# Designing a nanobody against a NifU N-terminal domain protein

The target is the NIF system FeS cluster assembly NifU N-terminal domain-containing protein from an Acidobacteriota bacterium.

Target sequence: MNQYSETFLDHYRRPRNLGDLVDSDAVAIVHNEICGDVLRVAIAVEPDTEAERRRIIAIRFKAYGCAATIAVASVISEMVVGTRVADIDRIDDDDVVAALDGLPAGRIHAVVLGRAALREAIAQLS

Starting nanobody, numbered sequentially along the chain: EVQLQASGGGFVQPGGSLRLSCAASGSTSLPEVVGWFRQAPGKEREFVSAIFTDDTSYSYYADSVKGRFTISRDNSKNTVYLQMNSLRAEDTATYYCAPRGPGYDPDDPDYWGQGTQVTVSS

This is the structural model for those sequences.
Amino acid sequence: MNQYSETFLDHYRRPRNLGDLVDSDAVAIVHNEICGDVLRVAIAVEPDTEAERRRIIAIRFKAYGCAATIAVASVISEMVVGTRVADIDRIDDDDVVAALDGLPAGRIHAVVLGRAALREAIAQLS
Amino acid sequence: EVQLQASGGGFVQPGGSLRLSCAASGSTSLPEVVGWFRQAPGKEREFVSAIFTDDTSYSYYADSVKGRFTISRDNSKNTVYLQMNSLRAEDTATYYCAPRGPGYDPDDPDYWGQGTQVTVSS
Repeated sequence: MNQYSETFLDHYRRPRNLGDLVDSDAVAIVHNEICGDVLRVAIAVEPDTEAERRRIIAIRFKAYGCAATIAVASVISEMVVGTRVADIDRIDDDDVVAALDGLPAGRIHAVVLGRAALREAIAQLS
Repeated sequence: EVQLQASGGGFVQPGGSLRLSCAASGSTSLPEVVGWFRQAPGKEREFVSAIFTDDTSYSYYADSVKGRFTISRDNSKNTVYLQMNSLRAEDTATYYCAPRGPGYDPDDPDYWGQGTQVTVSS
């Protein structure tokens, strides 16, 4: 049954930024220990002397899990391209849910996973 | 499309060990991520362990099996292994291995295969 919005289904069926990133500046892998979903995120940032002022110029992900994990990773990747590394925490769980025009409460774990992957990748920037 | 076949199950006493195998066929390589899942009668299928088959060999486990189970791979044999030690009665289940990633649908009847039975009993 169609428990998901059309926006969600678009991101699931046509995920943005899916794949590998050549010459990435950081790569993170995070997983959910209960359901086994795993997400790999690679980012590249502007060259700059201060990591916190750099903007994310490219992001790629691979998702190994449910439809929600794929759709969430897709929408987060769209939301963060061009954003300063220091500003990524301005995007909260509710912003991601709103960008998908809703998400069933049982799928919020995908939002937590997607945001964790991005934070972990940023934490690995030199 | 990669087809995975789980094998190596059997009967074992509590505290014993078994090694399960998950072999790829119809392909020269394993899928990027292989997961082990299990299902006891009357229960939902649950996650056990997974491994990336690339150079990172990143692996992870459900809390209930950490420290007792070890996942590994041998890409030359297109096989993933699950070494199960210190087995308990609650580990009794049908064990399935399955590929993870785009193009794999858990609702496909053939996705899970037949699995391999592990029975831990005195």

All structures and outcomes here are computed predictions, not laboratory measurements.

## Design 1

What does F52->Y/Y58->D, a pair of mutations in the nanobody's CDR2, do to binding?

Result: It is predicted to weaken binding greatly. In the starting baseline, binder F52 rests against target strand residues I29, V38 and Y64, while binder Y58 leans on target I29 and hydrogen-bonds to target H31. The variant cannot be placed reliably. Bringing a hydroxyl and a negative charge to this largely hydrophobic patch may be costly, but their effects cannot be separated.

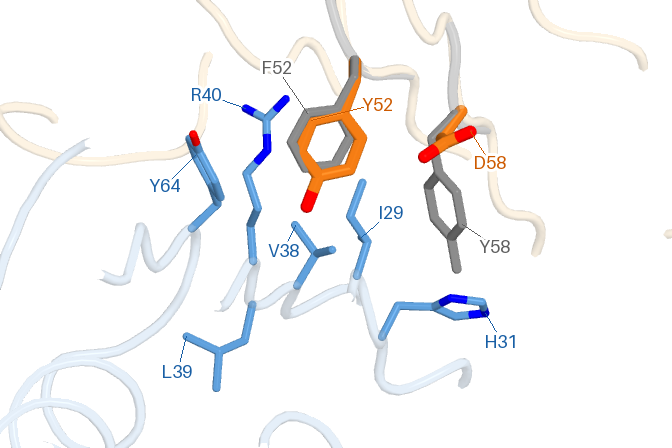
F52->Y/Y58->D overlaid on the baseline pose near target I29, H31, V38 and Y64, with old side chains gray, new ones orange and target residues blue. Here and below, any dashes link polar atoms that lie close in one sampled model; the discussion ignores those that don't recur across predictions.

## Design 2

How does the nanobody fare with Y58->L alone?

Result: This design is expected to be a much weaker binder, and its position on the target is uncertain. Leucine is hydrophobic enough to suit target I29, but lacks tyrosine's flat ring and cannot hydrogen-bond to target H31 through its side chain. Hydrophobicity alone appears insufficient here.

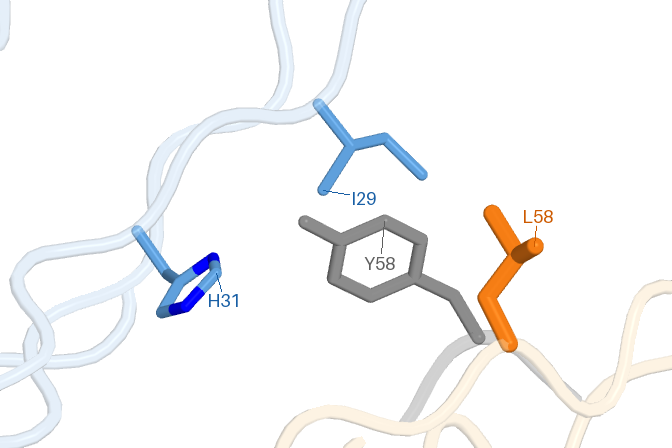
Y58->L beside target I29 and H31.

## Design 3

What follows from F52->Y/R100->W, which changes both CDR2 and CDR3?

Result: The pair is predicted to weaken binding sharply. Binder Y52 still meets target Y64 but loses target I29 and V38, perhaps because its hydroxyl is hard to accommodate. Binder W100 lies against target Y64 and G65, giving up arginine's salt bridge to target D37. Either mutation could be responsible.

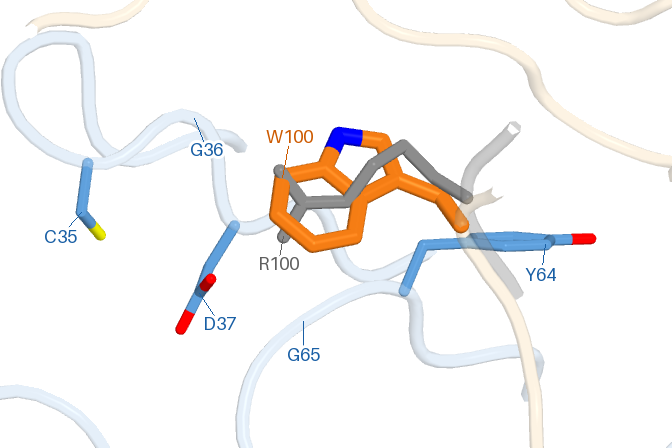
R100->W among target C35, G36, D37, Y64 and G65.

## Design 4

What happens when CDR3 receives R100->V/P106->Y?

Result: The design is expected to be a stronger binder, and both mutations enter the baseline. Binder V100 keeps the contact with target Y64 but drops the salt bridge to target D37. Binder Y106 now hydrogen-bonds to D37, where proline made no lasting contact. The pair may divide arginine's hydrophobic and polar roles between them, though neither is tested alone.

Elsewhere, binder F47 and D63 gain backbone hydrogen bonds to target loop residues I34 and E33, respectively. Binder E32 loses its salt bridge to target K62, binder F52 leaves target I29, and binder Y58 loses its hydrogen bond to target H31.

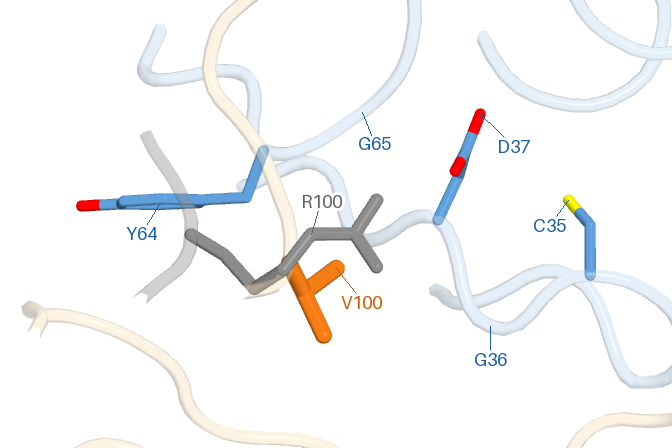
R100->V near target D37, Y64 and G65.

## Design 5

How does F52->Y/G103->Y, with tyrosines in CDR2 and CDR3, compare with the new baseline?

Result: A far weaker binder is expected, with no dependable placement on the target. In the baseline, binder F52 sits against target V38 and Y64, and binder G103 makes a backbone hydrogen bond with target loop residue G65. Glycine permits backbone shapes that tyrosine resists, so either site may be disturbed.

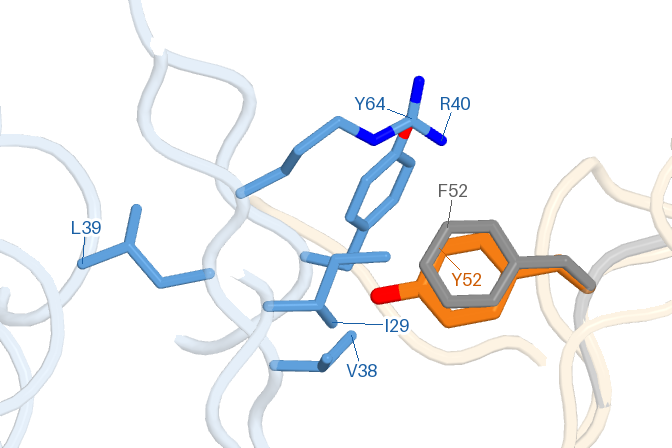
F52->Y overlaid on the baseline pose near target I29, V38 and Y64.

## Design 6

What is the effect of Y58->R/G101->A, in CDR2 and CDR3?

Result: These mutations are predicted to weaken binding substantially. Binder R58 still touches target I29. Binder A101 forms a backbone hydrogen bond with target G65, which glycine only grazed. The contacts do not explain the decline, although replacing an aromatic ring with a flexible, charged chain beside isoleucine is a plausible cost.

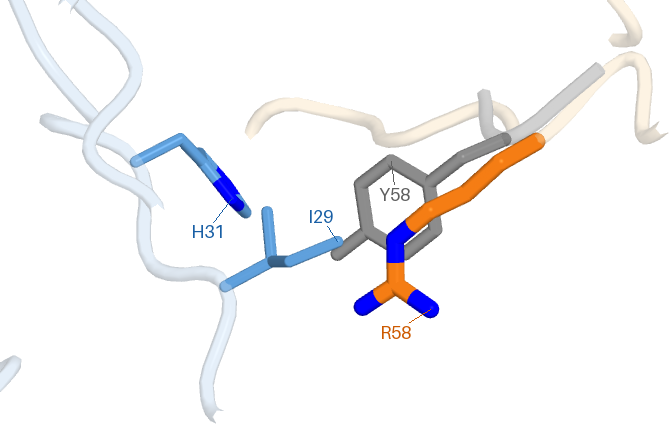
Y58->R beside target I29 and H31.

## Design 7

What does G103->E, a single acidic mutation in CDR3, do?

Result: It is predicted to weaken binding. The backbone hydrogen bond from binder G103 to target G65 disappears, and glutamate finds no consistent partner. Since only the backbone was bonding, glycine's value probably lies in letting the loop take the required shape.

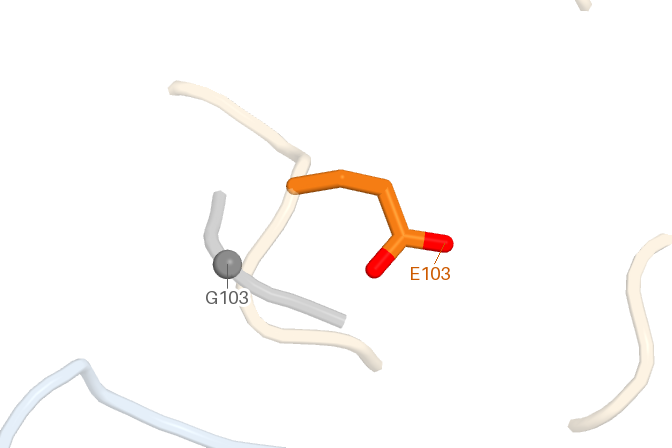
G103->E, with the baseline binder overlaid on the new pose and no target residue near enough to draw.

## Design 8

How does binding respond to F52->K in CDR2?

Result: The nanobody is expected to be a much weaker binder. The phenylalanine contacts with target V38 and Y64 give way to an uncertain pose. Lysine would bring a positive charge to a hydrophobic patch near target R40, which is also positive, so a nonpolar ring seems the better match.

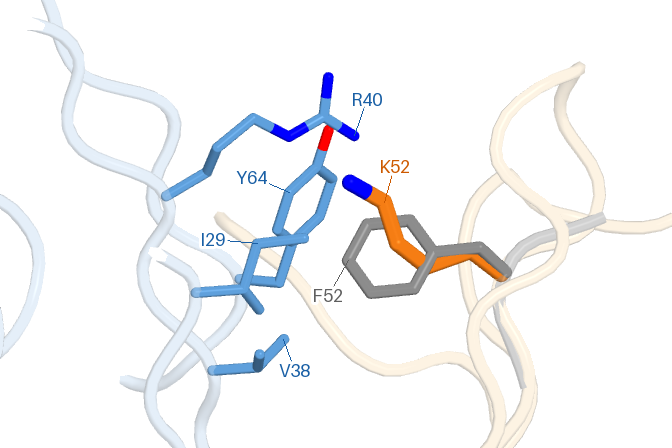
F52->K overlaid on the baseline pose near target I29, V38, R40 and Y64.

## Design 9

What comes of placing neighbouring aromatics in CDR3 with P102->F/G103->W?

Result: This design is expected to be a weaker binder. Binder F102 reaches target helix residues Y12 and I70 and makes a backbone hydrogen bond with target G65, where proline made only glancing contact. Binder W103, however, loses glycine's bond to G65 and gains nothing steady.

Binder Y58 regains target H31, while the backbone bonds of binder F47 and D63 vanish. Losing the glycine may outweigh the new contacts, but F102's own effect is unknown.

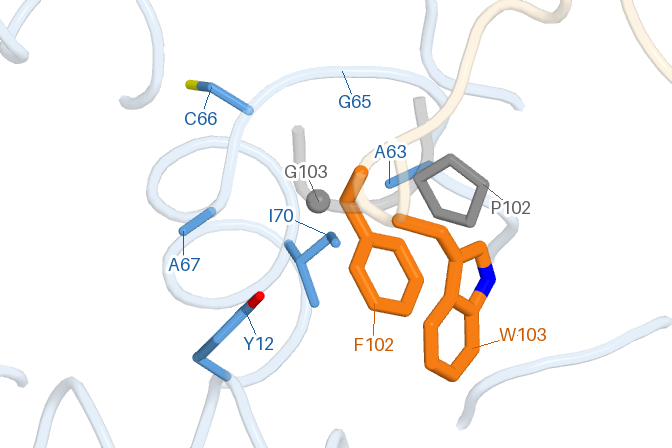
P102->F/G103->W near target Y12, G65 and I70.

## Design 10

Where does F52->L/Y104->K, spanning CDR2 and CDR3, leave the nanobody?

Result: The combination is predicted to weaken binding markedly. Binder L52 only brushes target I29 and V38 and no longer meets target Y64, suggesting that leucine cannot fill the ring's place. Binder K104 loses tyrosine's faint contact with target G65 and C66. Binder E32 recovers its salt bridge to target K62, while binder F47 loses its backbone bond to target I34.

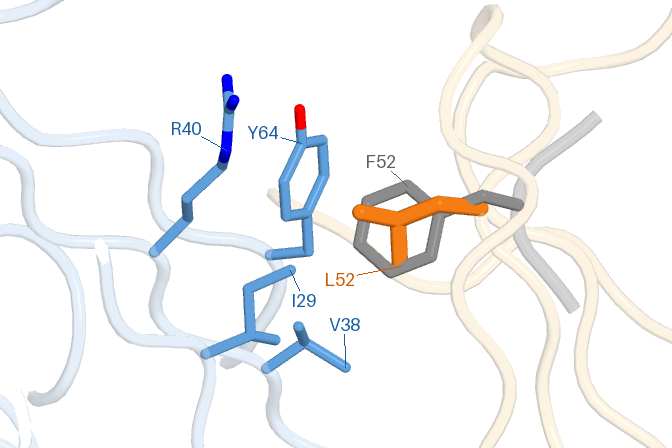
F52->L near target I29, V38 and Y64.

## Design 11

What happens with E32->F/Y58->K, in CDR1 and CDR2?

Result: A much weaker binder is expected, and no trustworthy complex emerges. In the baseline, binder E32 lies against target Y64 and binder Y58 against target I29. Phenylalanine could in principle suit Y64, but its effect is hidden because Y58, already sensitive to replacement, changes too.

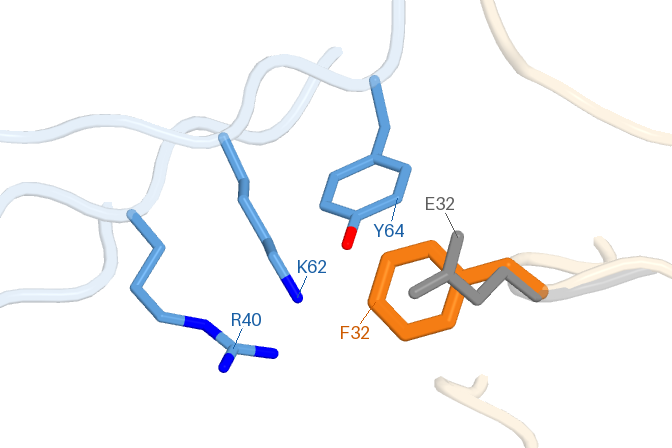
E32->F overlaid on the baseline pose near target R40, K62 and Y64.

## Design 12

What does S57->E, which adds a negative charge to CDR2, do?

Result: The mutation is predicted to strengthen binding and joins the baseline. Neither serine nor glutamate touches the target consistently. Next door, binder Y58 regains its hydrogen bond to target H31, while binder F47 and D63 lose their backbone bonds to target I34 and E33. The same exchange occurs in design 9, so it does not by itself explain the gain. An indirect effect on CDR2 is possible.

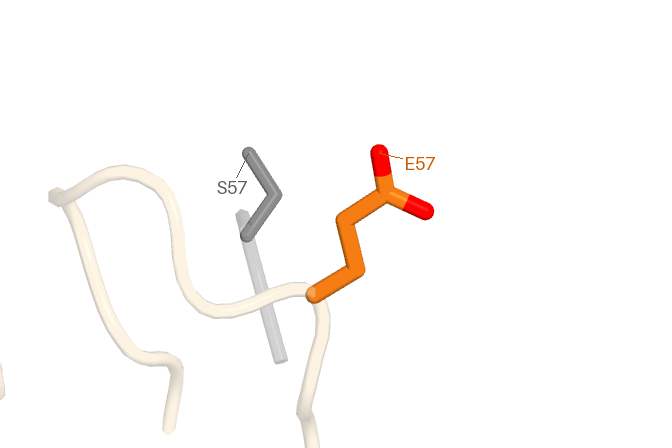
S57->E, with no target residue near enough to draw.

## Design 13

How does V100->K/P102->A in CDR3 compare with this baseline?

Result: It is expected to be a far weaker binder. Binder K100 contacts target G36 and Y64 and forms a salt bridge with target D37. Binder A102, like proline, only skims target G65 and I70. However, binder V33 leaves target V38, and binder G103 loses its backbone bond to target G65. The longer lysine or the loss of proline's rigidity may unsettle the loop.

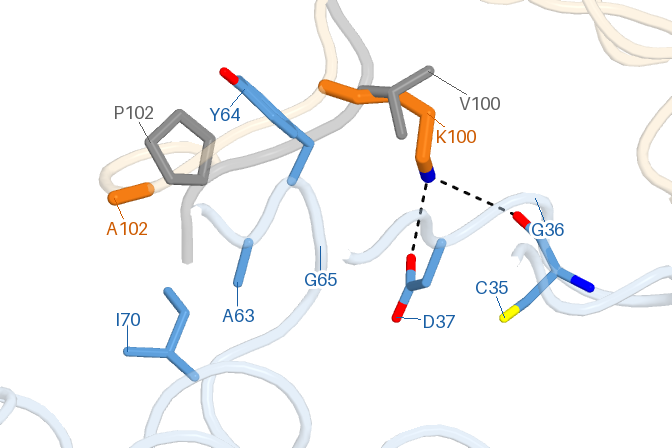
V100->K/P102->A near target D37, Y64, G65 and I70.

## Design 14

What is the outcome of Y58->V/Y106->R, replacing tyrosines in CDR2 and CDR3?

Result: The pair is predicted to weaken binding greatly. Binder V58 keeps target I29 but loses the hydrogen bond to target H31. Binder R106 trades tyrosine's contact with target G65 for a salt bridge to target D37 and a hydrogen bond to the backbone of target C35.

Binder F47, Y61 and D63 gain backbone bonds, yet binder G103 loses its bond to target G65. Extra polar contacts apparently cannot offset the losses.

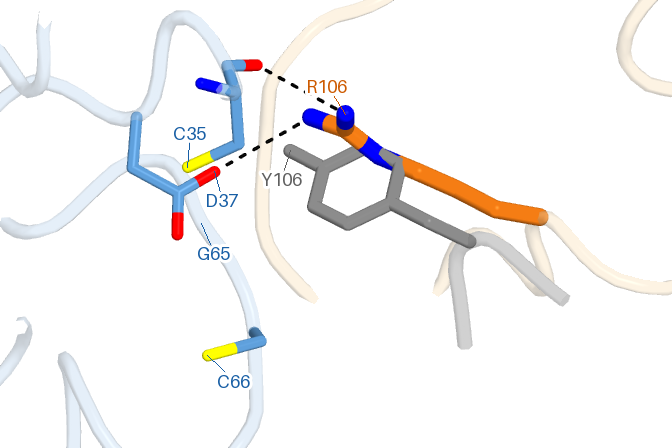
Y106->R near target C35, D37, G65 and C66.

## Design 15

What follows from E32->V/Y104->T, with branched side chains in CDR1 and CDR3?

Result: This design is expected to be a stronger binder and becomes the baseline. Binder V32 keeps the contact with target Y64 while removing a charge beside its ring. Binder T104 settles against target G65 and forms a backbone hydrogen bond with it, where tyrosine hardly made contact. The smaller residue may let CDR3 approach more closely, though either mutation could supply the gain.

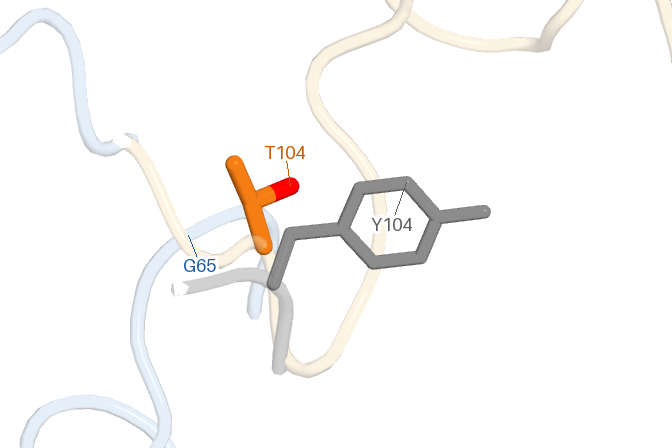
Y104->T beside target G65.

## Design 16

How does the nanobody fare with Y58->I/V100->R, which alters CDR2 and restores the original CDR3 arginine?

Result: Binding is predicted to weaken severely, and the pose becomes unreliable. The mutations replace binder Y58, which engages target I29 and H31, and binder V100, which meets target Y64. Arginine allows a defined interface in the starting design, so suspicion falls more on isoleucine, without proof.

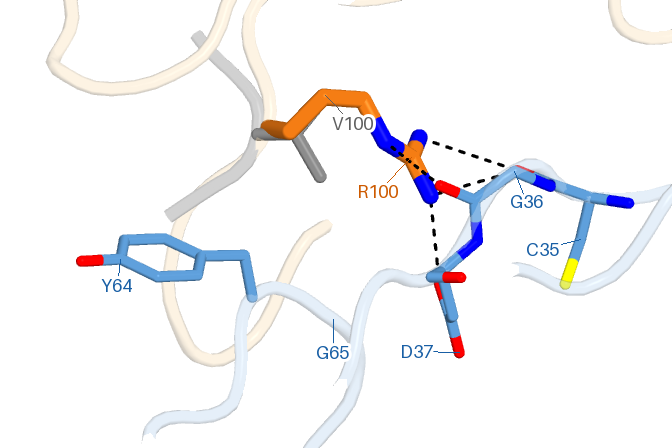
V100->R near target D37, Y64 and G65.

## Design 17

What does Y58->I/G103->N, in CDR2 and CDR3, do to binding?

Result: The variant is expected to be a much weaker binder, with no convincing placement. Isoleucine cannot reproduce binder Y58's hydrogen bond to target H31. Asparagine can adopt some glycine-like backbone shapes, but whether it could preserve binder G103's bond to target G65 remains unclear.

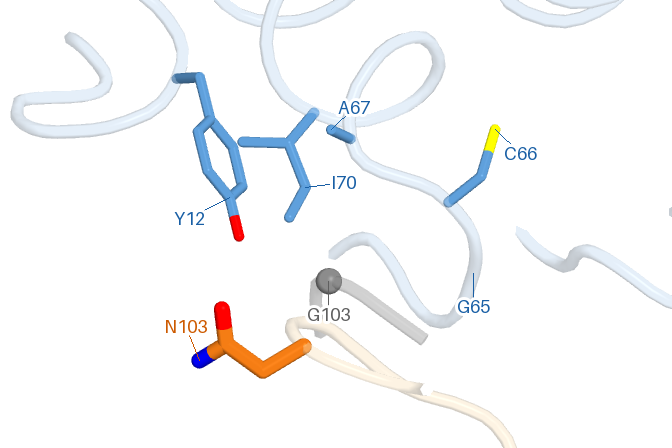
G103->N overlaid on the baseline pose near target Y12, G65, C66 and I70.

## What this target wants from a binder

Design 15 is the best overall, carrying E32->V/S57->E/R100->V/Y104->T/P106->Y. It is expected to be a much stronger binder than the start, and its interface is predicted with confidence.

Final sequence: EVQLQASGGGFVQPGGSLRLSCAASGSTSLPVVVGWFRQAPGKEREFVSAIFTDDTEYSYYADSVKGRFTISRDNSKNTVYLQMNSLRAEDTATYYCAPVGPGTDYDDPDYWGQGTQVTVSS

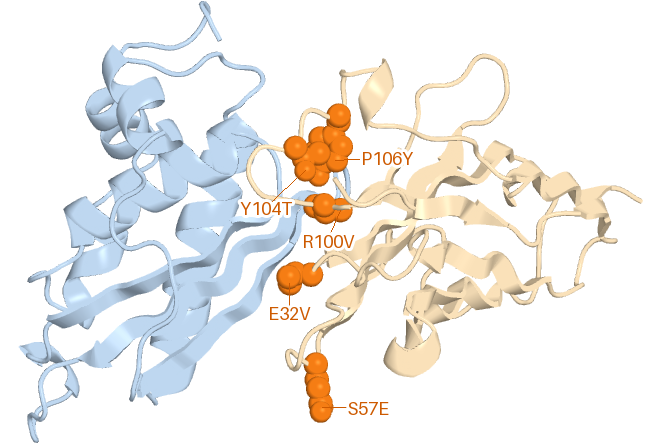
The final complex, with the target pale blue, the binder pale orange and side chains that differ from the start as orange spheres.

The predictions favor aromatic rings over the target's strands. Binder F52 covers target V38 and Y64, and binder Y58 pairs contact with target I29 with a hydrogen bond to target H31. Every design replacing either is predicted to bind far more weakly. Framework residues, never varied here, extend this surface: binder Y60 meets target H31, G36 and V38, and binder F47 meets target E33, C35 and G36.

Around target Y64, the favored design uses compact hydrophobic side chains, with valines at binder positions 32, 33 and 100. Along target G65 it relies on backbone hydrogen bonds from binder G101, G103 and T104, so small residues appear to suit this stretch. Neutral hydroxyls serve the nearby charges: binder Y106 bonds to target D37, and binder T56 to target R40. Glutamate at binder position 57 is favored without direct contact.

The predictions argue against replacing binder F52, Y58 or G103. They also warn against pursuing a salt bridge to target D37 at the expense of CDR3's backbone fit against target G65.